User: The target is the ribonuclease VapC from Halobacteria: MIFVDSWVWIEFFAADDRWRDAEAVLERIPERGGVVATTVLMEVRYRIGEKFDAERAERVVGTIQRFEELEVVPITADAALTAARLREKYYQRGERELSYADAIHLALAMMTGCETLFSGDPDFEGLDEIETEVI

The starting binder is a nanobody: QVQLQESGGGLVQPGGSLRLSCAASGSDLIVQAAGWYRQTPGNQRELVATIFGNGRTEYADSLKGRFTISRENAENTVYLQMNSLKPEDTAIYYCKYILLGRGFTTYDYWGQGTQVTVSS

A model of the two together, with the target as the first chain:
Amino acid sequence: MIFVDSWVWIEFFAADDRWRDAEAVLERIPERGGVVATTVLMEVRYRIGEKFDAERAERVVGTIQRFEELEVVPITADAALTAARLREKYYQRGERELSYADAIHLALAMMTGCETLFSGDPDFEGLDEIETEVI
Amino acid sequence: QVQLQESGGGLVQPGGSLRLSCAASGSDLIVQAAGWYRQTPGNQRELVATIFGNGRTEYADSLKGRFTISRENAENTVYLQMNSLKPEDTAIYYCKYILLGRGFTTYDYWGQGTQVTVSS
Repeated sequence: MIFVDSWVWIEFFAADDRWRDAEAVLERIPERGGVVATTVLMEVRYRIGEKFDAERAERVVGTIQRFEELEVVPITADAALTAARLREKYYQRGERELSYADAIHLALAMMTGCETLFSGDPDFEGLDEIETEVI
Repeated sequence: QVQLQESGGGLVQPGGSLRLSCAASGSDLIVQAAGWYRQTPGNQRELVATIFGNGRTEYADSLKGRFTISRENAENTVYLQMNSLKPEDTAIYYCKYILLGRGFTTYDYWGQGTQVTVSS
């Protein structure tokens, strides 16, 4: 399974400069299985609604939720506490500003047994706990 | 089922103008990009212009400045304004939509083509 960070979803659905690179990641989900956190749904809904409108944002989120090979995982207390430890380990102001949401995504990617976390955010580069592919 | 409706082609004199339009209809469309290609006999279709979901545009280098692509999101309609037309612009113009399909893969959808003829 692969974990697909919000950056990839937003880049693709916004049809932004690198949307073809994002598409290449998402096309792996049917074969490998995909995982997202419920926070990814929140971020995608907000960002697509901001860039376009609520109607497009709702259709995009509905598409994500209906996709059979994609597992949407809730944030548990264990995930939140793991995320706190990961952020404590990796956060460096001015260097690696791993957000709370990013730390949650990393924790859930680990706890669900994902082989790789995909993102366009360099804050995910060179982590010990999981292989990351920053595109 | 996705359907594309093209209009606006025809015969025009050199120096004239035409506006092509292409409307996409279907349920729950997510449009990543839309635009036009053109084709002359014996040749491959070539890019004319594309407008992406984020509003960015792309033009064939030789056509920039004479052609302008725009869109109307509410009705999923894209327009190509062609000015200062030349005989070498004579071609069949095909609209193209890139739409989201199953498995987060995008697919190309092509119109039937609209003849544009630039001649006296």

Where is the site?

Advisor: It is mostly helical, with hydrophobic target residues such as W9, F12, F13, W19 and F67 alongside charged ones such as E23, E27 and R59. Numbering is sequential along each chain, not by an antibody scheme. All structures and binding effects here are a model's predictions, presumably sensible but unmeasured.

User: The first candidate swaps I to Y at position 30, G to I at 53, N to I at 54 and R to W at 56. What happens?

Advisor: Binder I30 and G53 only graze the target, N54 hydrogen-bonds to target A15's backbone, and binder R56 forms a salt bridge with target D17. The modelled interaction gets much weaker. No reliable pose emerges, possibly because both polar links are removed.

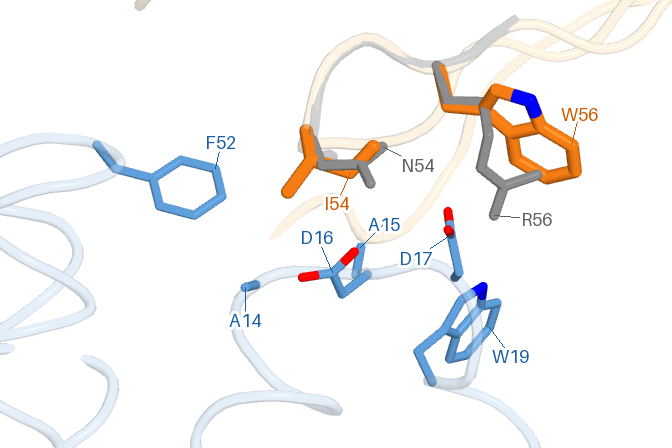
N to I at position 54 and R to W at 56, overlaid on the earlier pose, with old side chains gray, new ones orange and target residues, including A15 and D17, blue. These views use one predicted model apiece and draw its polar contacts as dashes; the discussion ignores those that don't recur across predictions.

User: What about Q to M at position 32, N to F at 54, F to K at 104 and T to H at 105?

Advisor: Binder Q32 contacts target F12, W19 and R56; N54 meets target A15; F104 nestles among target W9, F13, L26, I29 and F67; and T105 touches target E27. This candidate's modelled interaction is far weaker, with no dependable placement. Lysine probably suits the hydrophobic pocket poorly, though that swap isn't isolated.

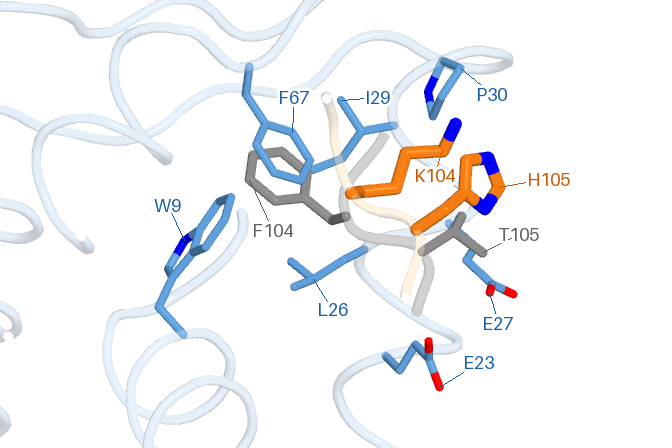
F to K at position 104 and T to H at 105, near target W9, L26, E27 and F67.

User: And T to V at position 106?

Advisor: Binder T106 rests against target F12, W19 and E23, hydrogen-bonding to R20 and E23. The modelled interaction weakens. Valine keeps the aromatic contacts but loses the hydrogen bonds, suggesting that threonine's hydroxyl matters beyond its shape.

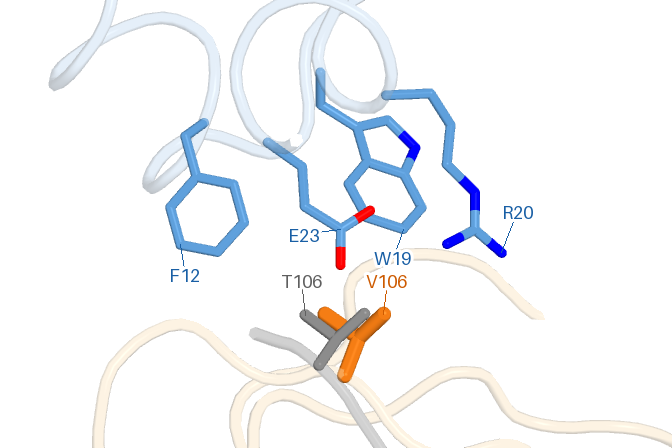
T to V at position 106, with target F12, W19, R20 and E23.

User: T to G at position 106?

Advisor: Replacing that same packed, hydrogen-bonded threonine again gives a weaker modelled interaction. Glycine retains only the backbone bond to target E23, so the side chain appears useful.

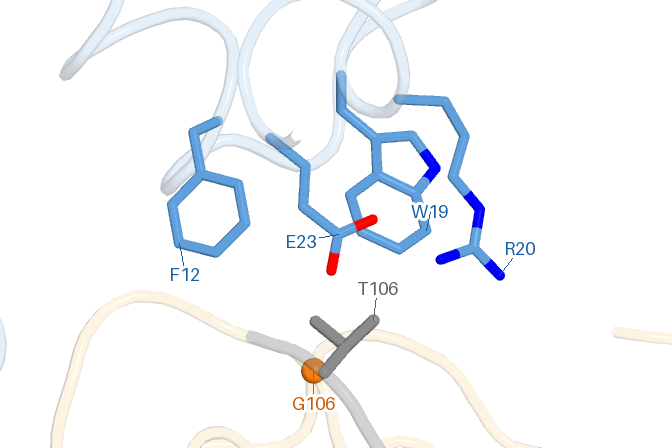
T to G at position 106, with target F12, W19, R20 and E23.

User: How does R to G at position 56 fare?

Advisor: Binder R56 pairs with target D17. Without it, the modelled interaction becomes much weaker and the pose uncertain. That charge pair may help orient the starting binder.

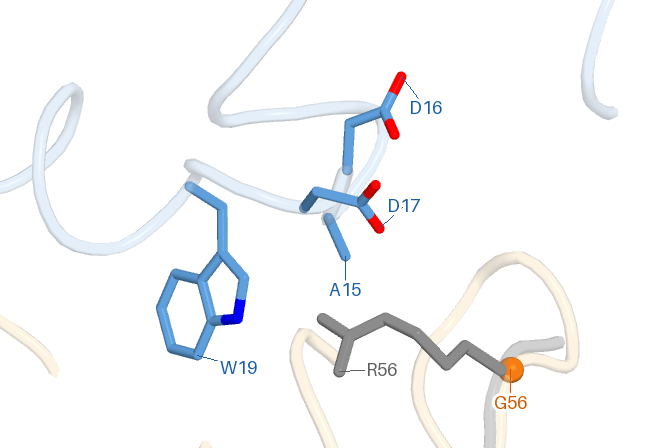
R to G at position 56, overlaid on the earlier pose, near target D16 and D17.

User: Take D to E at position 28, Q to Y at 32, G to M at 103 and T to H at 106.

Advisor: Binder D28 brushes target R59, and G103 skims target L26, E27, P30 and F67, while Q32 and T106 both hydrogen-bond and pack around target F12 and W19. The modelled interaction weakens sharply, leaving no trustworthy pose. Losing threonine plausibly contributes, but the swaps can't be separated.

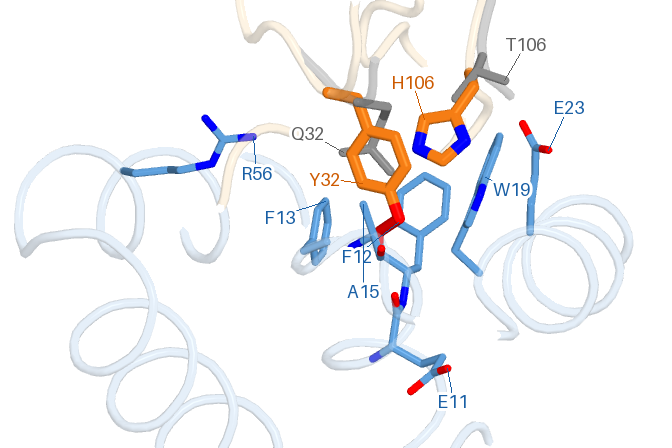
Q to Y at position 32 and T to H at 106, near target F12, W19 and E23.

User: What does Q to F at position 32 do?

Advisor: Binder Q32 lies against target F12 and W19 and hydrogen-bonds to target R56 and the F12 backbone. The modelled interaction gets stronger, making this the parent sequence. Phenylalanine contacts target F12, F13, A15 and W19; joining that aromatic cluster seems to outweigh the lost hydrogen bonds.

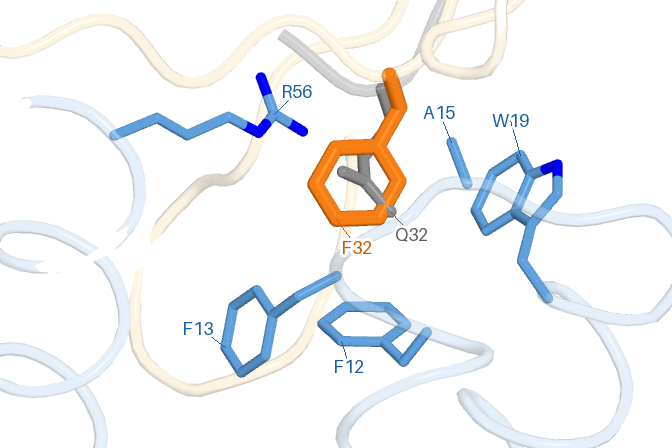
Q to F at position 32, with target F12, F13, A15 and W19.

User: And I to L at position 98, F to G at 104 and T to K at 105?

Advisor: In the parent sequence, I98 touches target W19, F104 fills its pocket, and T105 now hydrogen-bonds to target E27. A far weaker modelled interaction results, without a credible pose. Emptying the pocket is the likeliest cause, though untested alone.

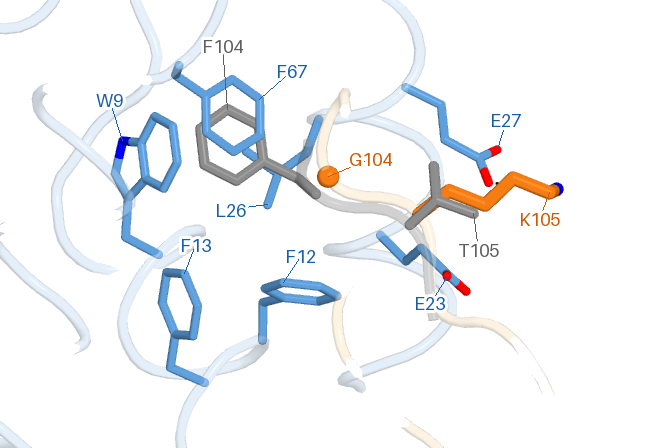
F to G at position 104 and T to K at 105, near target W9, F13, E27 and F67.

User: T to K at position 105 by itself?

Advisor: This replaces the threonine bonded to target E27. The modelled interaction is about unchanged, and the parent sequence stays. Lysine leans against E27, and its being tolerated points to the other swaps in the previous candidate.

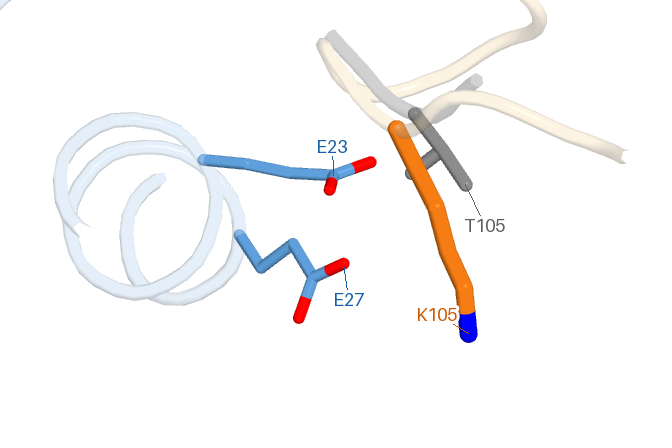
T to K at position 105, with target E23 and E27.

User: What about D to W at position 28?

Advisor: Binder D28 sits against target R59. The modelled interaction gets much weaker. Tryptophan still touches R59, but binder V31 and T106 lose hydrogen bonds to target R56 and R20 respectively, and F104 loses target I29. Added bulk may shift the binder, and losing negative charge beside arginine may also hurt.

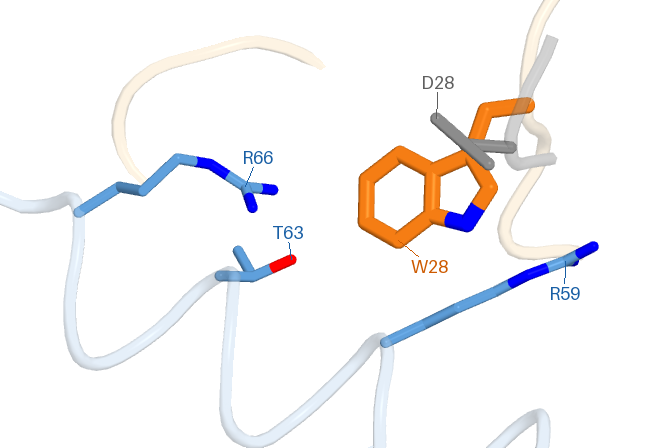
D to W at position 28, with target R59, T63 and R66.

User: Consider I to V at position 30, G to V at 53 and Y to A at 107.

Advisor: Binder I30 touches target R59, G53 grazes target A14, A15 and F52, and Y107 has no lasting contact. The modelled interaction strengthens, and all three swaps enter the parent sequence. V30 keeps its contact, V53 packs against target F52 and R56, and A107 remains unengaged. Valine may fill spare room at 53, but no swap can be credited alone.

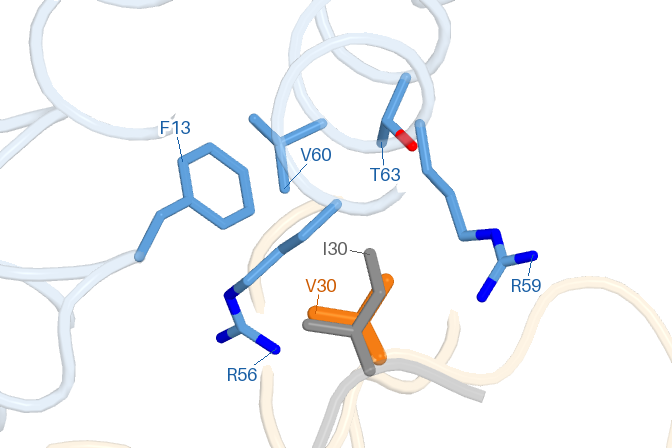
I to V at position 30, near target R56, R59, V60 and T63.

User: A to G at position 33?

Advisor: Binder A33 has no persistent target contact. The modelled interaction holds about level, so the swap isn't kept. Glycine makes no such contact either, suggesting the methyl group is dispensable.

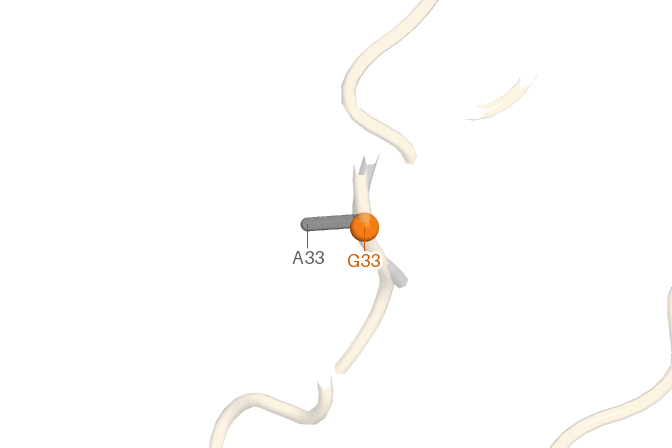
A to G at position 33, with no target residue near enough to draw.

User: How about D to S at position 28, F to M at 52 and T to K at 105?

Advisor: Binder D28 now only brushes target R59, binder F52 rests on target W19, and T105 skims target E23 and E27. Little changes in the modelled interaction, and the parent sequence stands. S28 and M52 keep similar contacts, while K105 forms a salt bridge with target E27. Binder R56 loses a hydrogen bond to target A15, perhaps offsetting that gain.

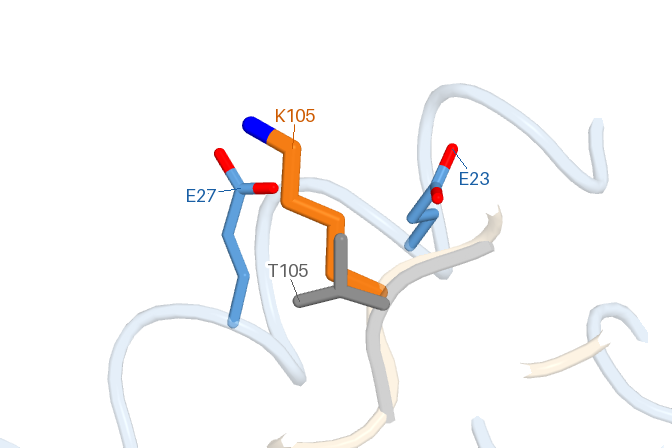
T to K at position 105, beside target E23 and E27.

User: What does T to Y at position 106 do?

Advisor: Binder T106 packs against target F12, W19 and E23 and hydrogen-bonds to R20 and E23. The modelled interaction becomes far weaker. Tyrosine keeps target F12 and one bond to E23 but loses W19 and R20, and binder F32 loses target F13. The ring probably crowds a space that fits threonine.

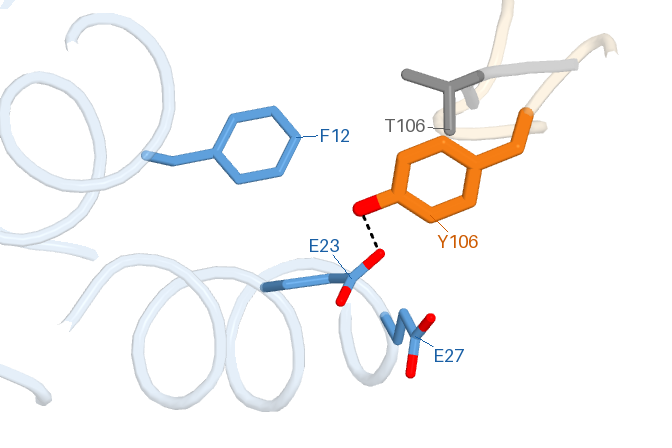
T to Y at position 106, with the old binder overlaid on the new pose, near target F12, E23 and E27.

User: And A to G at position 33, F to M at 52, G to R at 101 and T to K at 105?

Advisor: Binder A33 and G101 lack stable contacts, binder F52 meets target W19, and T105 grazes target E23 and E27. The modelled interaction gets stronger, and all four swaps join the parent sequence. M52 still touches target W19 and K105 pairs with target E27, while G33 and R101 hold no lasting contact. The earlier candidate with M52 and K105 has the same salt bridge without improving, so the contacts don't explain the gain.

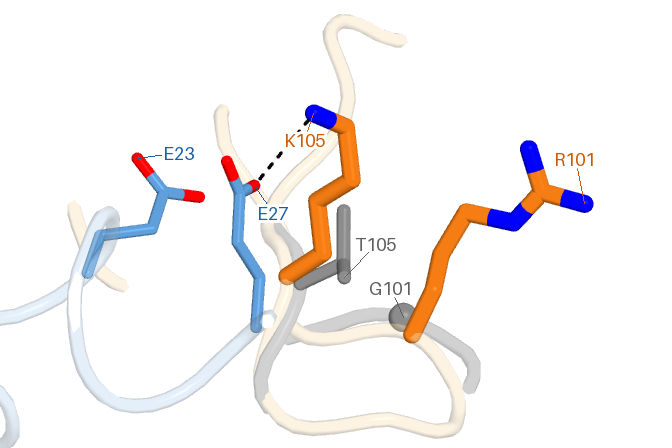
T to K at position 105 and G to R at 101, with target E23 and E27.

User: Which design is best overall?

Advisor: That last candidate, whose modelled interaction is far stronger than the starting binder's: QVQLQESGGGLVQPGGSLRLSCAASGSDLVVFGAGWYRQTPGNQRELVATIMVNGRTEYADSLKGRFTISRENAENTVYLQMNSLKPEDTAIYYCKYILLRRGFKTADYWGQGTQVTVSS

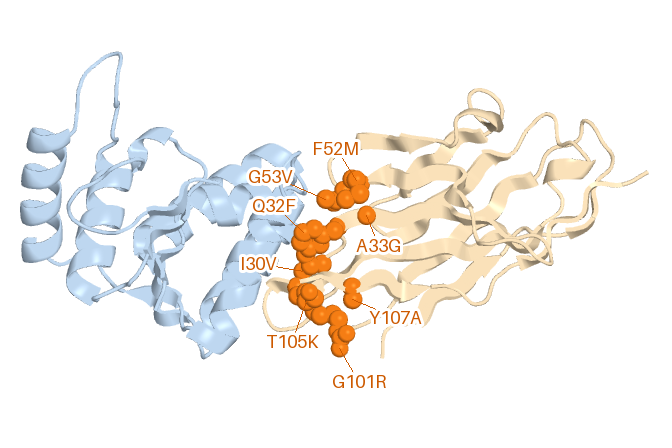
The final complex, with the target pale blue, the binder pale orange and side chains that differ from the start as orange spheres.

User: What does this target want from a binder?

Advisor: The predictions favor phenylalanine at binder position 32 against target F12, F13 and W19, and apparently at 104 in the hydrophobic pocket. At position 106 they favor threonine, which both packs and hydrogen-bonds. Around them, the best design has valines at 30 and 53, backbone bonds from 29 and 31, N54 bonded to target A15, and R102 and K105 paired with target E69 and E27. The predictions argue against removing binder R56, placing tryptophan at 28, enlarging 106 or deleting its hydroxyl, and probably against charging or emptying the pocket at 104.